# Editing a nanobody against FliW

The target is FliW, a flagellar assembly factor from *Austwickia chelonae*. The site considered here spans several beta strands and nearby loops, mixing hydrophobic and acidic side chains.

Target sequence: MTATAERTSATVHMPAGMVGFPESTEFSLVEIESGVYEMLSSQDDELGFVVITPEPYFPDYDPIIDKATAERLEITDPSDAVVLLVVNIGSEEEAPVANLLAPIIVNKATHTATQVVLGDQEWPLRATIPLG

Starting nanobody: EVQLVESGGGLVQTGGSLRLSCTASGSISSFLLMGWYRQVPGTQYELVAGIFYDGRTSYEDSVKGRFTISRDNAKNTLYLQMNSLKPEDTGMYYCAGTALNGGGRSWGQGTQVTVSS

Computed backbone of the complex, before any changes:
Amino acid sequence: MTATAERTSATVHMPAGMVGFPESTEFSLVEIESGVYEMLSSQDDELGFVVITPEPYFPDYDPIIDKATAERLEITDPSDAVVLLVVNIGSEEEAPVANLLAPIIVNKATHTATQVVLGDQEWPLRATIPLG
Amino acid sequence: EVQLVESGGGLVQTGGSLRLSCTASGSISSFLLMGWYRQVPGTQYELVAGIFYDGRTSYEDSVKGRFTISRDNAKNTLYLQMNSLKPEDTGMYYCAGTALNGGGRSWGQGTQVTVSS
């Protein structure tokens, strides 16, 4: 299937940057495997993140995106959005964790995204990713 | 902060093999993901092969069965064994790693692979 070859890289525009990196506004999204990506800064070769889609790992994850965020991203229908979660390992010997507290919300049509801190919801900052 | 240096590129005939090496100035256990990326002139970078901190590997479809990523943590070295090479494998190959935390990334200078017909 030739369509999968075109998904090795896509541009993502983050006008507000990432939390902690407000000036990094342009990224390439590089697929590693289904549902697992690298987000690589086009502006800083030393900045990149591993991100995942939540459904294979967190089927009950249901973040509430407020109206202001939806308006900034021009999202009118939930099907217009993709959710990406940053993956980290906190210390040696720990399993990888995903940041469910601060998802990246991507508009599929415009490729514009923002990272939203869901401070009024009880999603974990460090959710253990289920191993197969 | 961790520096990566690639080696092992060169000119090879179709059907041939090369082994790329990527030596780190520090511990490669500090990376959540390390990988080999290639750039064909006039195109964007593509991930060829990746290896996660726990040893799990992933490959682009066009190289599956022909390329093998591996690492030696004691030598702080990442490898790419490239077999059954085709002209479309020609490109600049980069080693890169994404840090365990904090969004840090290390990126090498690249090594040229050229596959002639």

Every structure and outcome below is a computed prediction, untested in the laboratory. Residues are numbered sequentially along each chain, not by an antibody scheme, and CDR1 to CDR3 are the nanobody's binding loops. Each design edits the current lead, the best binder so far. Initially that is the starting nanobody, which cannot be placed reliably on FliW.

## 1. Tyr53Glu

Q: Is Tyr53Glu, at a CDR2 position with no established contacts, expected to keep, gain or lose binding?

A: It is predicted to lose binding. The edit trades an aromatic ring for a negative charge, but placement remains too uncertain to give a cause.

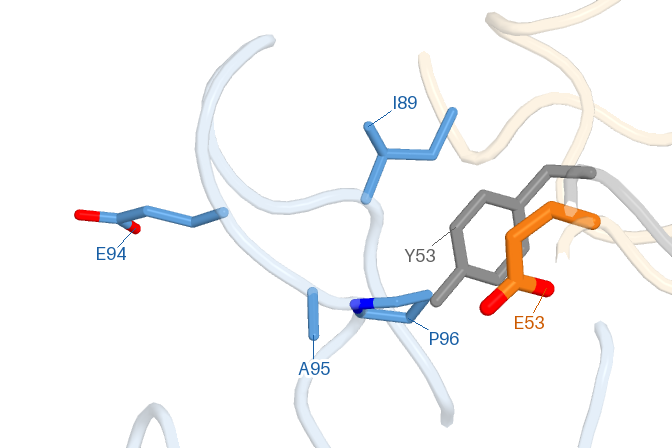
Tyr53Glu, with the old side chain gray, the new one orange, and target Ile89, Glu94, Ala95 and Pro96 blue. Throughout, dashed lines are the polar contacts of just the one model drawn; the text follows the consensus of the predictions, so the two can differ.

## 2. Arg105Phe

Q: Binder Arg105, in CDR3, has no known partners. True or false: Arg105Phe weakens binding?

A: True, predicted binding is weaker. No dependable pose emerges, though losing a positive charge may matter against an acidic target.

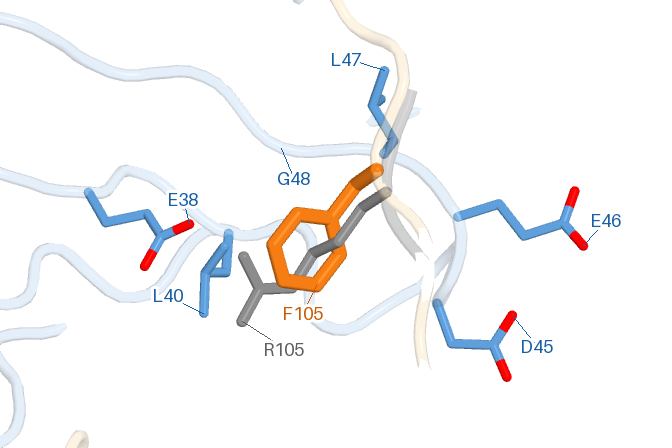
Arg105Phe with target Glu38, Leu40, Asp45 and Glu46.

## 3. Leu33Met

Q: Would Leu33Met, at a CDR1 position with undetermined contacts, compromise the binder's hold?

A: Unlikely; the predicted hold stays about the same. One hydrophobic side chain replaces another, docking stays unresolved, and the edit is not kept.

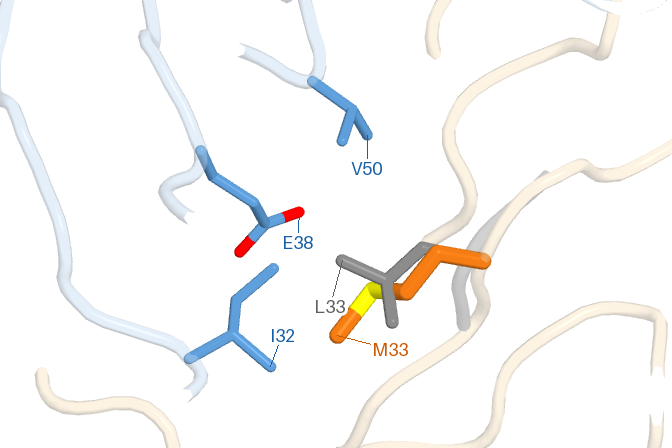
Leu33Met with target Ile32, Glu38 and Val50.

## 4. Arg105Ala

Q: What happens to affinity when Arg105Ala trims the CDR3 arginine to a methyl group?

A: Predicted affinity falls, again without a trustworthy pose. Both large and small neutral replacements fare worse, suggesting that arginine's charge or hydrogen bonding is useful.

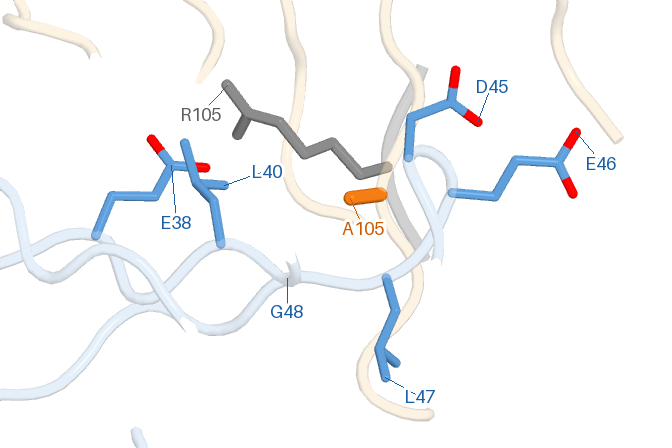
Arg105Ala with target Glu38, Leu40, Asp45 and Glu46.

## 5. Asn101Tyr and Arg105Glu

Q: Does pairing Asn101Tyr with Arg105Glu, in the still unplaced CDR3, lose or gain affinity?

A: It loses predicted affinity, and its position stays uncertain. Charge reversal could repel the target's acids, but the edits' effects cannot be separated.

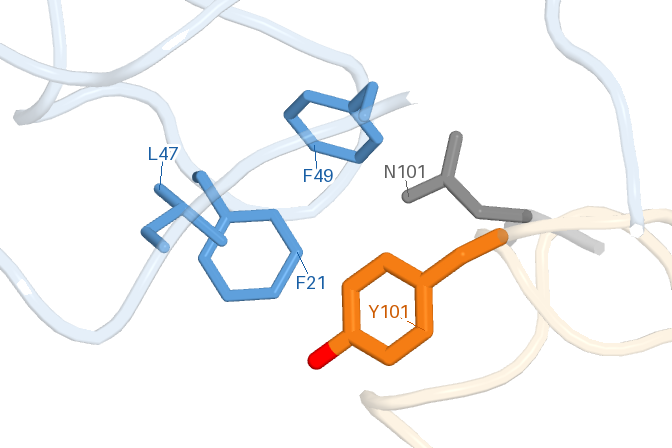
Asn101Tyr, with the old binder laid onto the new pose, beside target Phe21, Leu47 and Phe49.

## 6. Leu100Ala

Q: Does Leu100Ala, shortening a CDR3 side chain with unknown partners, improve the fit?

A: No, modelled binding is essentially unchanged and the pose still doubtful. Leucine's bulk seems to contribute little, and the current lead stays.

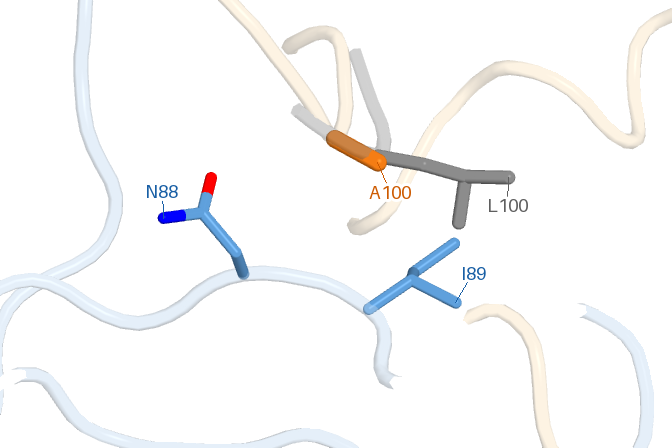
Leu100Ala with target Asn88 and Ile89.

## 7. Leu100Met and Gly104Tyr

Q: With Leu100Met and Gly104Tyr, both at CDR3 positions lacking assigned contacts, should binding hold, rise or fall?

A: It is expected to fall. Replacing glycine may restrict the loop, but there is no reliable complex, and neither edit is isolated.

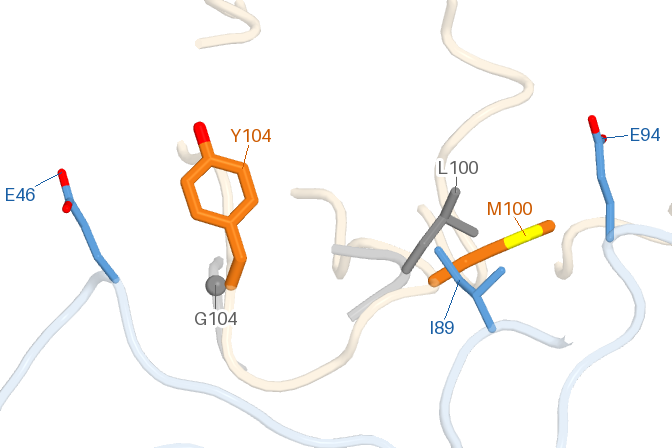
Leu100Met and Gly104Tyr with target Glu46, Ile89 and Glu94.

## 8. Arg56Glu and Gly102Arg

Q: True or false: Arg56Glu in CDR2 plus Gly102Arg in CDR3, where contacts are likewise unknown, makes a weaker binder?

A: True, according to the prediction. Charge changes in both loops, and no settled pose shows which change matters.

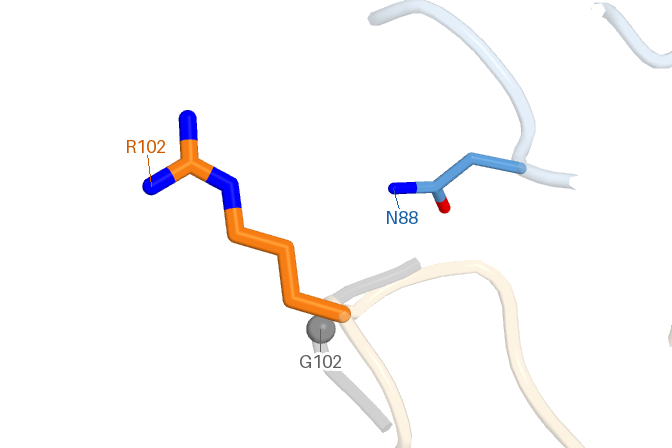
Gly102Arg with target Asn88.

## 9. Leu32Ile

Q: Would Leu32Ile, at a CDR1 position without defined partners, loosen the hold?

A: Probably not; the computed hold barely shifts. Moving the side chain's branch point leaves placement unresolved, and the starting nanobody remains the current lead.

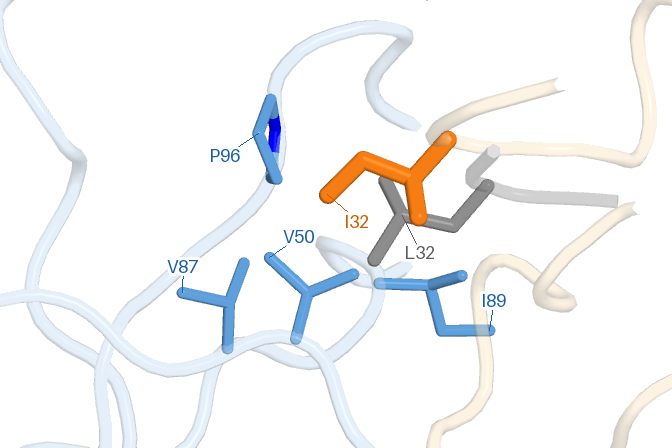
Leu32Ile with target Val50, Val87, Ile89 and Pro96.

## 10. Leu100Lys

Q: What happens to affinity when Leu100Lys puts a positive charge in place of the unplaced CDR3 leucine?

A: Predicted affinity rises sharply, and this becomes the current lead. A credible pose appears, with Lys100 resting against target Ile89 and their backbones sharing a hydrogen bond.

That bond does not require lysine, so the contacts alone do not explain the gain. Since alanine changes little, removing leucine seems insufficient. Lysine may help by combining a long packing surface with a charge that suits acidic FliW.

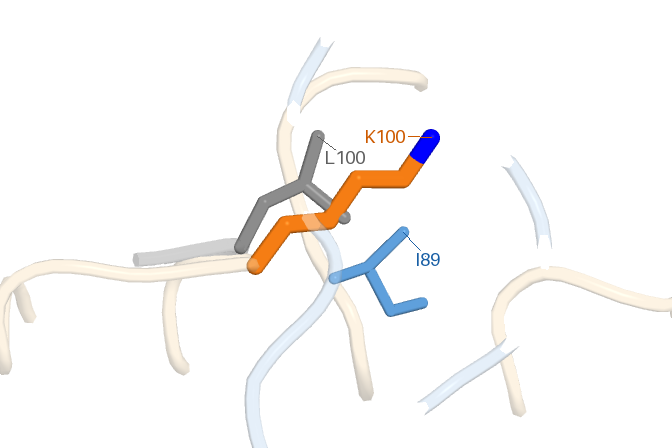
Leu100Lys with target Ile89.

## 11. Thr98Leu

Q: In CDR3, Thr98 hydrogen-bonds to target Glu38 and lies against Phe49 and Val50. Does Thr98Leu lose or gain affinity relative to the current lead?

A: It loses a great deal of predicted affinity, and the pose becomes unreliable. Leucine lacks the hydroxyl for Glu38, and its extra bulk may crowd the target's strand.

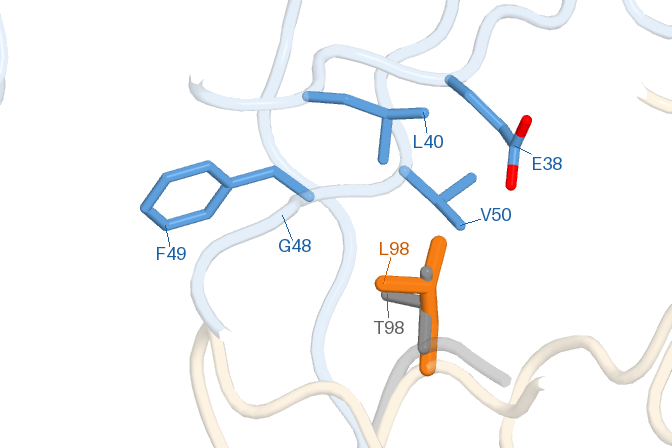
Thr98Leu with target Glu38, Phe49 and Val50.

## 12. Gly102Arg

Q: Gly102 in CDR3 only grazes target Phe21 and Asn88. Does Gly102Arg alone improve complementarity?

A: No, modelled binding is far worse. Arginine makes the same marginal contacts, while binder Asn101 loses its packing against target Asn88, and binder Arg105 against target Gly48. The larger residue probably disturbs the loop.

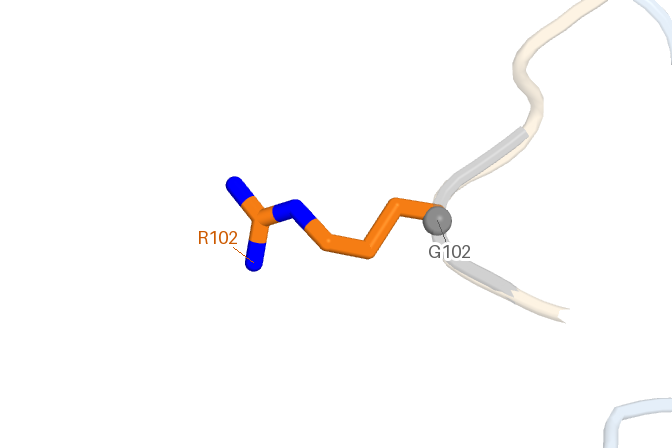
Gly102Arg, with no target residue close enough to draw.

## 13. Leu33Lys

Q: Leu33 in CDR1 sits against target Ile32 and Glu38. Is Leu33Lys expected to keep, gain or lose binding?

A: It is predicted to lose binding heavily, and no longer docks convincingly. Despite the nearby glutamate, burying a charge beside target Ile32 may cost too much.

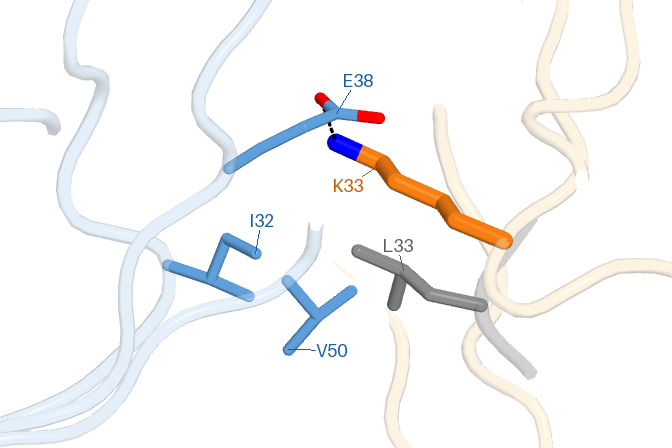
Leu33Lys with target Ile32, Glu38 and Val50.

## 14. Leu33His and Asn101Leu

Q: Binder Leu33 touches target Ile32 and Glu38, while binder Asn101 touches target Asn88 and hydrogen-bonds to the Ile89 backbone. True or false: Leu33His with Asn101Leu weakens binding?

A: False; predicted binding strengthens, and both edits join the current lead. His33 keeps the Ile32 contact and hydrogen-bonds to Glu38. Leu101 gives up the bond to Ile89 but lies against target Asn88 and Gly90.

Histidine may suit this mixed patch by offering a hydrogen bond donor, which leucine and methionine lack, without lysine's full charge. Either edit could account for the gain, however.

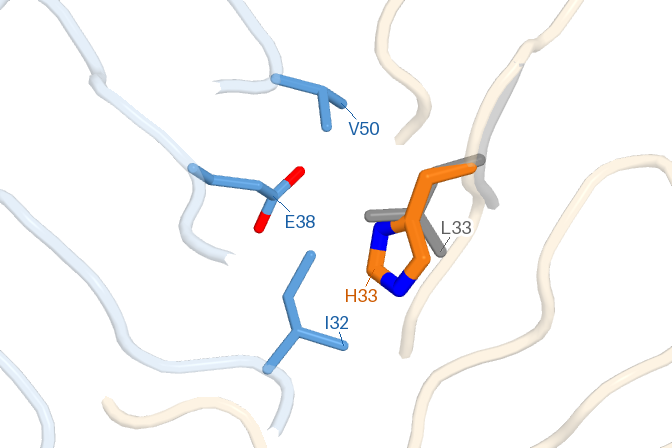
Leu33His with target Ile32, Glu38 and Val50.

## 15. Gly103Asn

Q: Gly103 in CDR3 shares a backbone hydrogen bond with target Gly48. Would Gly103Asn compromise the hold?

A: Yes, severely, in the prediction. Asn103 keeps that bond and adds contacts with target Phe21, Leu47 and Phe49. However, binder Leu32 loses its packing with target Val87, binder Leu101 its packing with target Asn88, and binder Thr98 its hydrogen bond to target Glu38. Making room for asparagine probably shifts the wider interface.

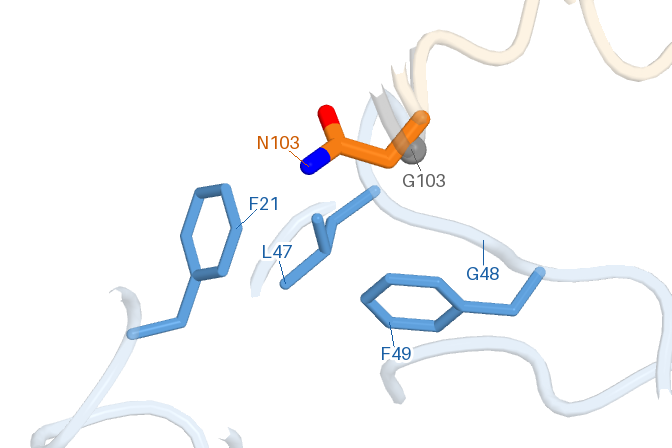
Gly103Asn with target Phe21, Leu47, Gly48 and Phe49.

## 16. Leu32Phe

Q: Leu32 in CDR1 nestles against target Val50, Val87 and Ile89. What happens to affinity with Leu32Phe?

A: Predicted affinity rises, making this the current lead. Phe32 keeps those partners and also reaches target Asn88, Pro96 and Leu131, although binder Phe52 loses contact with target Val36. The ring probably covers this largely hydrophobic patch more fully than leucine or isoleucine can.

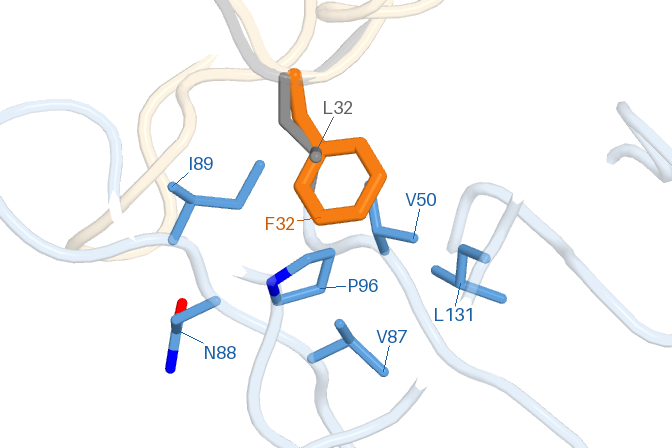
Leu32Phe with target Val50, Val87, Asn88, Ile89, Pro96 and Leu131.

## 17. Phe52Leu

Q: Phe52 in CDR2 leans on target Ile32 and Glu33. Does Phe52Leu lose or gain affinity?

A: Neither; predicted affinity is about the same, and the edit is not kept. Leu52 retains only Ile32, but binder His33 gains packing with target Glu38, and binder Leu47 with target Val30. These changes may offset one another.

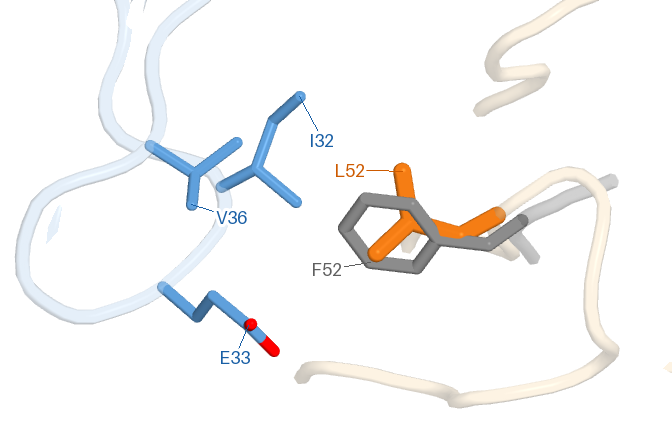
Phe52Leu with target Ile32, Glu33 and Val36.

## What FliW wants from a binder

The best overall is design 16, carrying Leu32Phe, Leu33His, Leu100Lys and Asn101Leu. It has a confidently modelled interface and is predicted to bind far better than the start.

Final sequence: EVQLVESGGGLVQTGGSLRLSCTASGSISSFFHMGWYRQVPGTQYELVAGIFYDGRTSYEDSVKGRFTISRDNAKNTLYLQMNSLKPEDTGMYYCAGTAKLGGGRSWGQGTQVTVSS

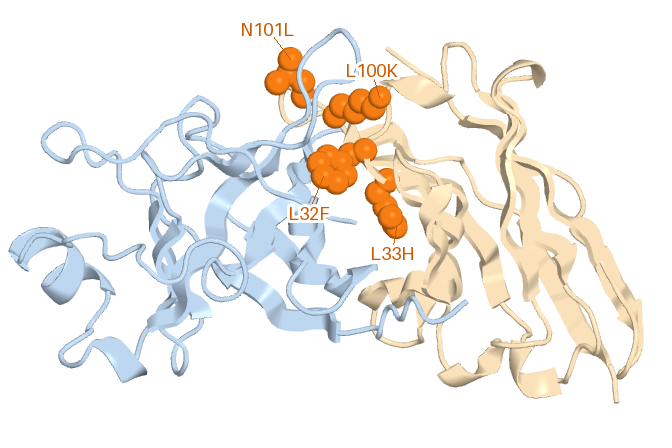
The final complex, with the target pale blue, the binder pale orange, and side chains that differ from the start as orange spheres.

The predictions favor an aromatic ring at binder position 32, covering the patch around target Val50, Val87 and Ile89, and lysine at binder position 100. Histidine at 33 and leucine at 101 are favored as a pair.

They also favor polar partners around target Glu38: hydrogen bonds from binder His33, Thr98 and framework Tyr37, plus a salt bridge from Arg105. Binder Arg56 forms another salt bridge with target Glu33, and binder Tyr53 covers target Ile89 and Pro96. Binder position 52 accepts phenylalanine or leucine.

In the binder, the predictions argue against replacing Arg105, or placing glutamate at 53, lysine at 33 or leucine at 98. They favor keeping glycine at 102 and 103, where the larger residues tried cost contacts elsewhere.